A lone tyrosine stood out at the binding site of the target, a helix-turn-helix protein from Selenomonadaceae. It bordered a patch of isoleucines, beyond which lay a leucine and acidic side chains. All structures and binding outcomes described here were computed, not measured.

Target sequence: MNDIRKYIDKKAKTDPEIYDRIVKESSNLDIAIALQNFRQSYGLSQREFANIVAKPQSTIARIENGNMSPSTKTLTEIASKFNKRVKFDFV

Starting minibinder, 67 residues: SDEPISRAVAKGLALALRIPRVMPRPFTEEDIEAVVEWMVRSLRDSGVDPEEAAPQIEEVARALRAQ

Computed backbone of the complex, before any changes:
């Protein structure tokens, strides 16, 4: 079984904030996957998508690479250009 | 404090936790390469030469191979 959790638990003994960082980066990864899937569902390149949503292409790339945490306002602005709404669930 | 390096390590571990567990298997070299590339992209976006984080990247890769 793939279970990197033992490694993380050991690392947490010398880096007590590591779990908080992982949770934050996991959220960024969720958003990145969601945005990439949304864009790809229309068959759009990052550049084409960026033009439609009126954001820099570098901003779209950073979000999709997990390097930027967009605000909920940014997500709703993006969705509205496609006549969509953003739905949030706690899971 | 290597905040960009710590962030890159956290990104790699976040991705590793998502690699599917439906069918138990070792992390493949393809899996490890994907995790490393994710870390490298974070470092480059932060303006950090990935070679400066080579020890941390190698440590994560070794941990994945040991699973």

The binder's first helix ran from the isoleucine patch to target L29 and D30. Its second helix met the target's N65–N67 loop, and its third lay against the tyrosine, Y7. Each variant was made from the running best, initially this design.

## Variant 1

The mutations were K to T at position 11, F to N at 27 and E to L at 59. Binder K11 had touched target E25 and hydrogen-bonded to G66 and N67, while F27 met target N2. Binder E59 had hydrogen-bonded to target Y7 and formed a salt bridge with target K11. The predicted outcome was a loss of binding. Threonine reached target E25 and L29 but not the loop, and the other two positions largely disengaged. No single mutation could be blamed.

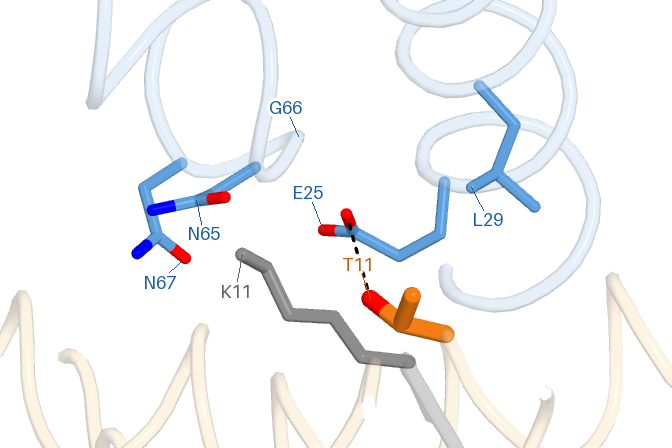
K to T at position 11 near target E25, L29 and N65–N67, with the old side chain gray, the new one orange and target residues blue. These views use one predicted model apiece and draw its polar contacts as dashes; the text goes by what most predictions agree on, which may be fewer bonds.

## Variant 2

L to A at position 17 shortened a first-helix residue that rested on target I4, R5 and I8. The prediction: a worse binder. Alanine only grazed target I4, suggesting that leucine's nonpolar bulk was needed to cover this patch.

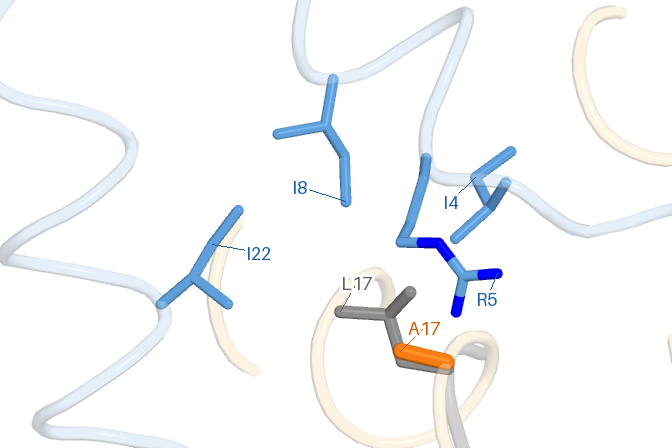
L to A at position 17 beside target I4, R5, I8 and I22.

## Variant 3

E to D at position 59 shortened the third-helix partner of target Y7 and K11. It left predicted binding unchanged. Aspartate kept the hydrogen bond and salt bridge, so its reach apparently sufficed.

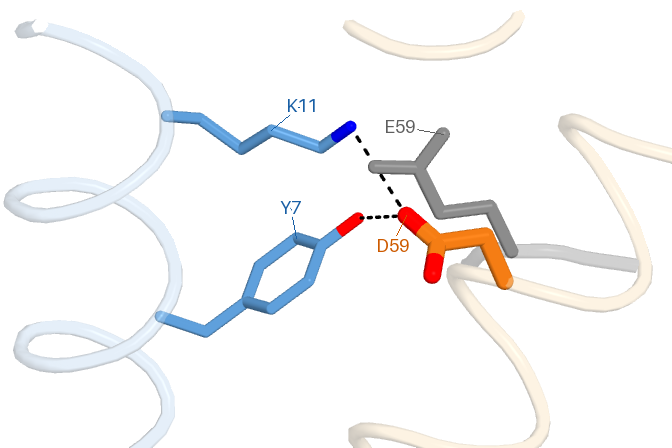
E to D at position 59 with target Y7 and K11.

## Variant 4

S to H at position 6 enlarged a first-helix residue touching target R21. The computed outcome was no real change in binding. Histidine hydrogen-bonded to target D15 and met E17, I18 and R21, but these broader contacts brought no evident benefit.

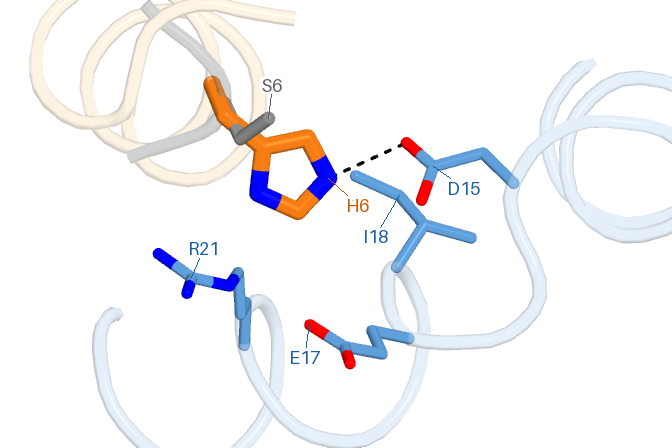
S to H at position 6 near target D15, E17, I18 and R21.

## Variant 5

P to E at position 26 altered a loop residue with no lasting target contact. The prediction: no change in binding. Glutamate also found no partner, which probably explained the indifference.

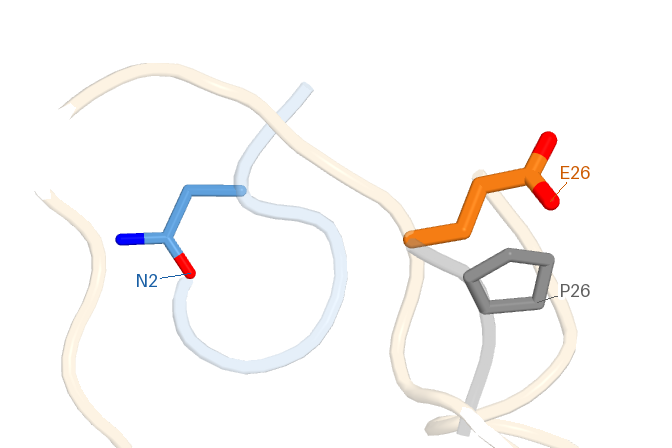
P to E at position 26, shown with target N2.

## Variant 6

This variant combined L to D at position 13, R to F at 18 and P to G at 24. Binder L13 had nestled among target I4, Y7, I8 and I22, R18 had engaged target S26, L29 and D30, and P24 had touched target M1. Together the mutations greatly weakened predicted binding, and no reliable complex emerged. A charge in the isoleucine patch was a plausible cause, though it was not tested alone.

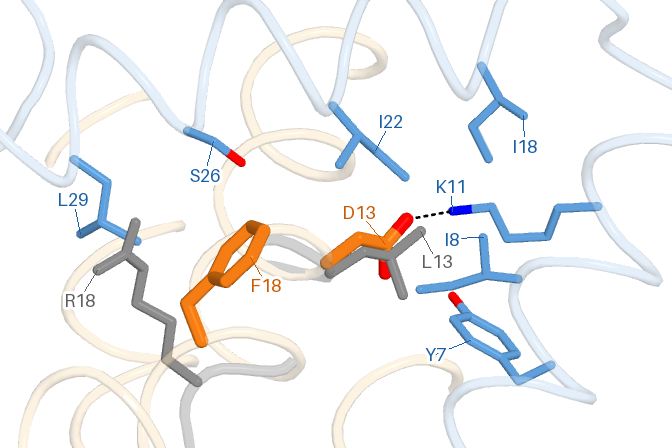
L to D at position 13 and R to F at 18, with target Y7, I8, I22, S26 and L29.

## Variant 7

L to D at position 15 came with E to Q at 59 and Q to E at 67. Binder L15 had contacted target L29, E59 target Y7 and K11, and Q67 target D3. The predicted outcome was a large loss of binding, with the binder's placement uncertain. Acids facing a leucine and an aspartate may each have been unfavorable.

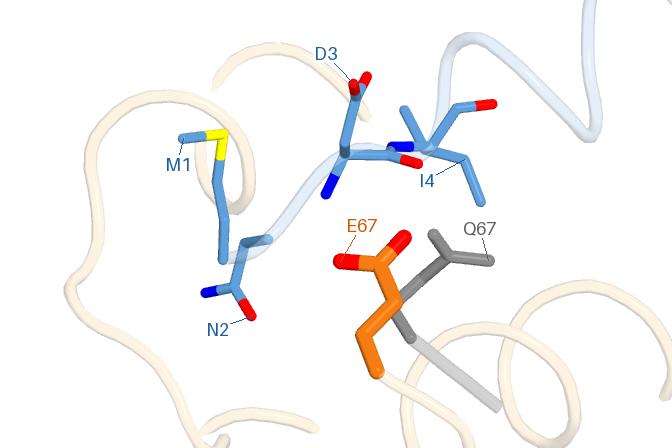
Q to E at position 67 near target M1–I4, with the variant overlaid on the earlier design's pose.

## Variant 8

P to H at position 26 replaced the loop proline, which lacked a steady target partner. The modelled result: no change in binding. Histidine likewise stayed unengaged, suggesting that the position lay outside the interface.

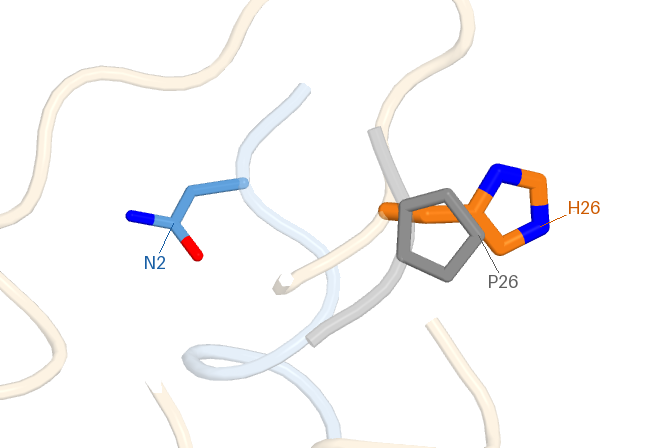
P to H at position 26, shown with target N2.

## Variant 9

P to G at position 24, now alone, removed a loop side chain that touched target M1. It strengthened predicted binding, and the variant became the running best. Glycine made no persistent target contact, so the contacts did not explain the gain. A more flexible loop may have helped.

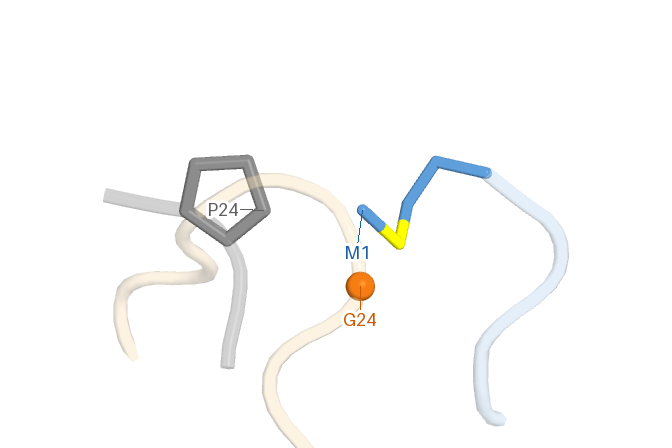
P to G at position 24 near target M1, with the old binder overlaid on the new pose.

## Variant 10

E to Y at position 59 replaced the acid paired with target Y7 and K11. The predicted outcome was no real change in binding. Tyrosine lay against target Y7 without the hydrogen bond or salt bridge. Those bonds were perhaps dispensable, or offset by new contacts from binder P20 and Q67 to target M1.

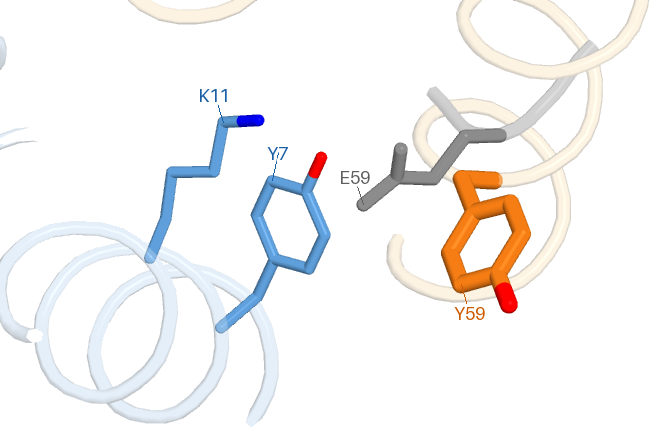
E to Y at position 59 with target Y7 and K11.

## Variant 11

The mutations were L to F at position 13, A to M at 14 and F to D at 27. Binder L13 had occupied the isoleucine patch, A14 had sat against target E25 and S26, and F27 had brushed target I4. The prediction: a far worse binder, with no dependable docking. Methionine may have crowded the close approach at position 14, but its effect was not isolated.

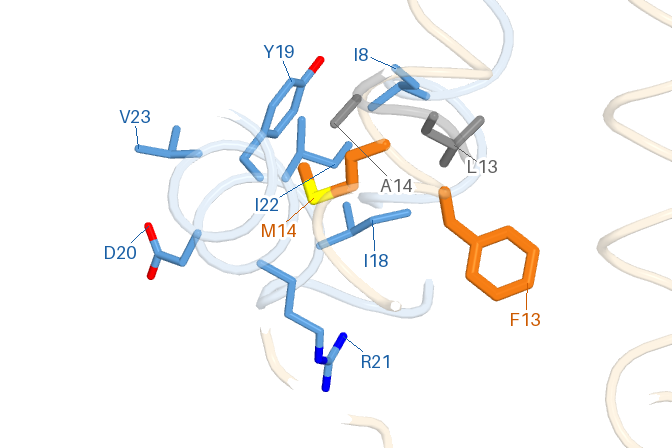
A to M at position 14 and L to F at 13 near target I8 and I18–V23, with the variant overlaid on the earlier design's pose.

## Variant 12

A to M at position 16 accompanied R to Y at 18 and E to I at 59. Binder A16 had grazed target I4, while R18 and E59 had formed salt bridges with target D30 and K11, respectively. The combination sharply weakened predicted binding and left the complex poorly defined. Added bulk at position 16 or the joint loss of the charges could have contributed.

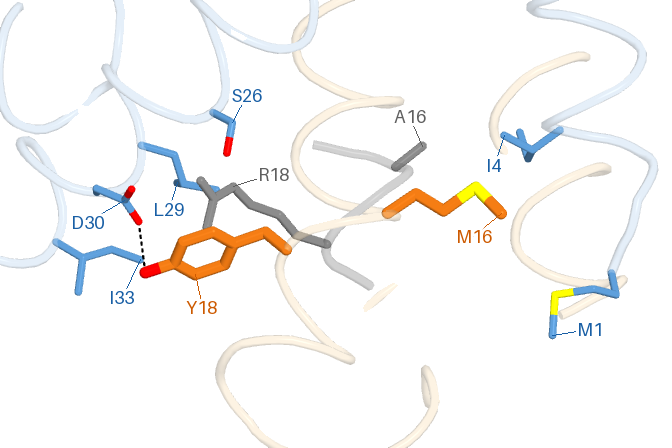
R to Y at position 18 and A to M at 16, with target I4, L29, D30 and I33.

## Variant 13

K to R at position 11 kept the charge of a residue contacting target E25, G66 and N67. The computed outcome was no real change in binding. Arginine added a salt bridge to target E25 and a hydrogen bond to the target N65 backbone, yet either long, basic side chain seemed adequate.

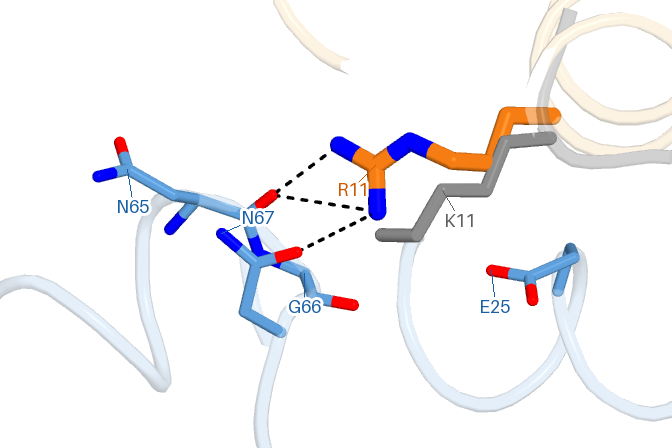
K to R at position 11 near target E25 and N65–N67.

## Variant 14

This variant joined L to F at position 13, W to Y at 38 and E to R at 51. Binder L13 had touched target I4, Y7, I8 and I22, W38 had covered target L29, N65 and G66, and E51 had no regular target partner. The prediction: a better binder, which became the running best. Phenylalanine kept leucine's contacts and also reached target K11 and I18. Binder Y38 retained only target L29, and R51 stayed unengaged. Fuller coverage of the isoleucine patch was a plausible reason, although the gain belonged to the mutations as a set.

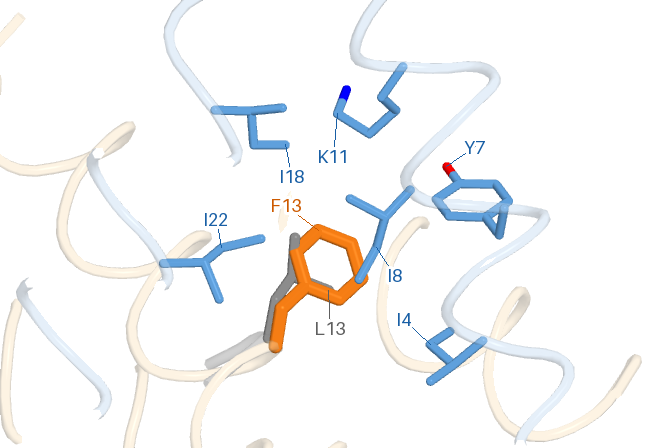
L to F at position 13 among target I4, Y7, I8, K11, I18 and I22.

## Variant 15

F to L at position 13 came with R to Y at 18 and F to Y at 27. Binder F13 had filled the isoleucine patch, R18 had engaged target L29, D30 and I33, and F27 had skimmed target N2 and I4. The set left predicted binding unchanged. Leucine covered less of the patch, Y18 kept target L29 and I33 without the salt bridge, and Y27 remained peripheral. Opposing effects may have cancelled.

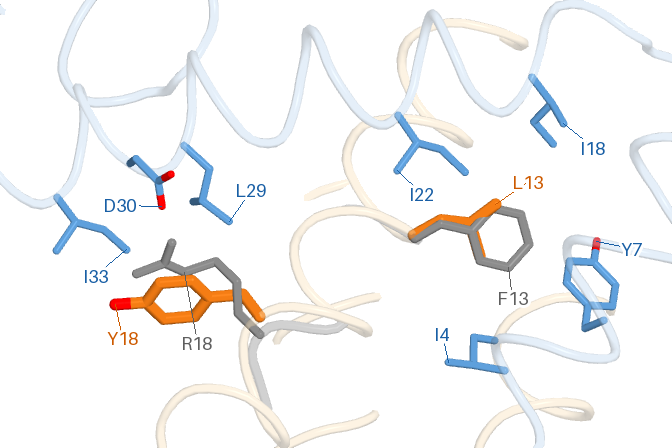
F to L at position 13 and R to Y at 18, with target Y7, I22, L29, D30 and I33.

## Variant 16

L to K at position 64 changed a third-helix residue resting on target I4. The predicted outcome was a loss of binding. Lysine still touched that isoleucine, so the cost probably came from placing a charge in nonpolar surroundings.

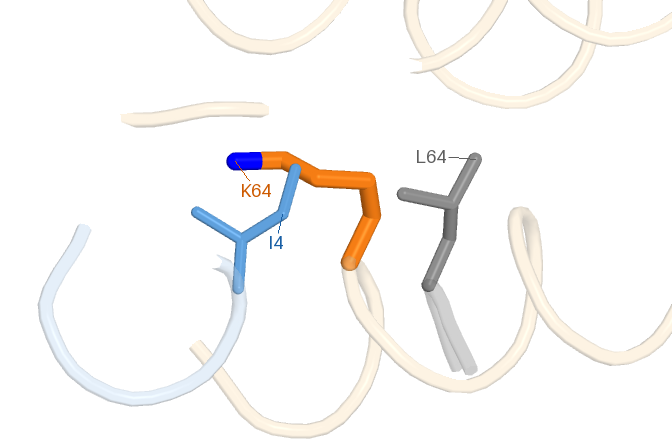
L to K at position 64 beside target I4.

## Variant 17

F to Y at position 27, now alone, added a hydroxyl to a loop residue that skimmed target N2 and I4. The modelled result: a better binder, carried forward as the running best. Tyrosine settled against target N2, and binder L17 regained the contact with target I8 lost in variant 14. The more polar ring may have suited the asparagine. The gain also suggested that the other mutations in variant 15 had together carried a cost.

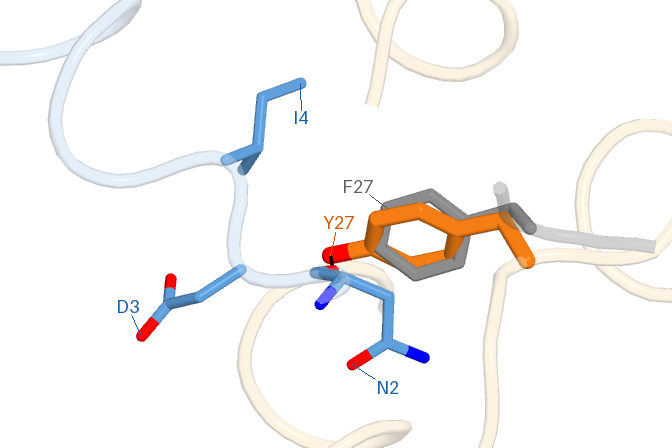
F to Y at position 27 near target N2, D3 and I4.

## Variant 18

L to F at position 17 enlarged the residue lying on target I4, R5 and I8. It weakened predicted binding. The ring reached target M1 and I22 but left R5, while binder F13 lost target K11 and I18, and binder Y38 lost target L29. The extra bulk apparently disturbed packing elsewhere.

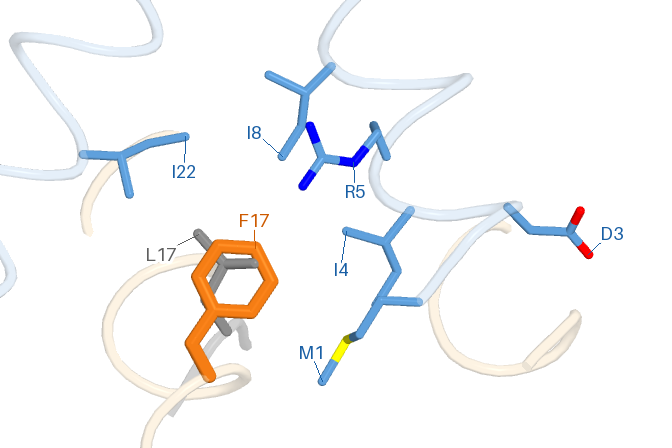
L to F at position 17 near target M1, I4, R5, I8 and I22.

## Variant 19

L to I at position 15 reshaped a side chain touching target L29. The predicted outcome was a large loss of binding. Isoleucine kept that contact, and binder R18 merely lost target I33, so the contacts did not account for the size of the drop. Branching next to the backbone may have fitted the helix poorly.

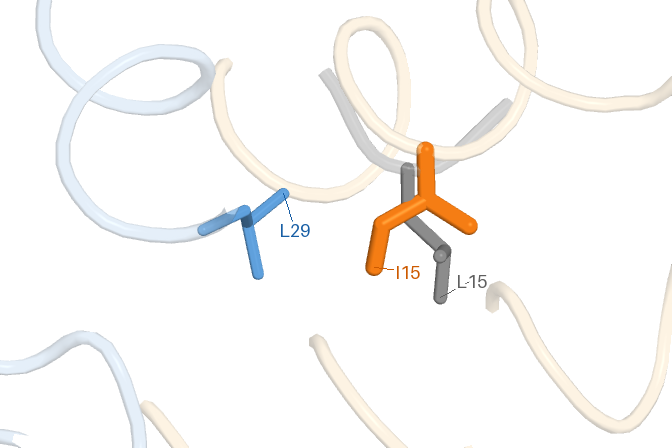
L to I at position 15 beside target L29.

## The resulting design

Variant 17 was the overall best, predicted to bind far better than the start. It carried L to F at position 13, P to G at 24, F to Y at 27, W to Y at 38 and E to R at 51.

Final sequence: SDEPISRAVAKGFALALRIPRVMGRPYTEEDIEAVVEYMVRSLRDSGVDPREAAPQIEEVARALRAQ

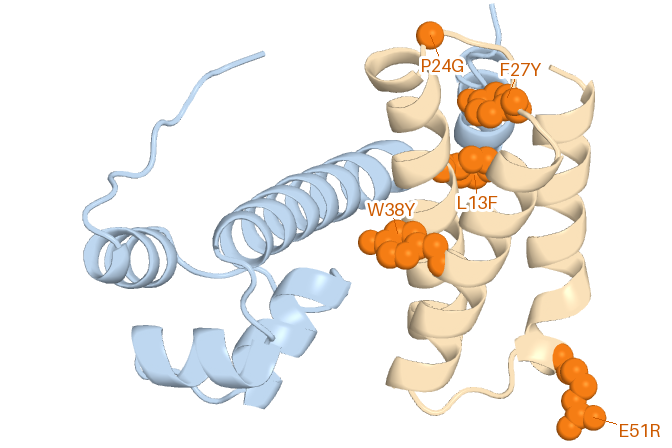
The final complex, with the target pale blue, the binder pale orange and side chains that differ from the start as orange spheres.

The predictions favored an interface carried by well-fitted nonpolar residues on the binder's first helix: a large one such as phenylalanine at 13 in the isoleucine patch, leucine at 17 on target I4 and I8, and leucine at 15 on target L29. They also favored leucine at 64 against target I4, glycine at 24 and tyrosine at 27 beside target N2. Binder K11, R18 and E59 complemented target E25, D30 and K11, with room for arginine at 11 and aspartate or tyrosine at 59. Positions 6 and 26 tolerated the changes tried.

The clearest choices to avoid were alanine or phenylalanine at 17, isoleucine at 15 and lysine at 64. Aspartate at 13 or 15 and methionine at 14 or 16 were also suspect, although their predicted losses came only in combination with other mutations.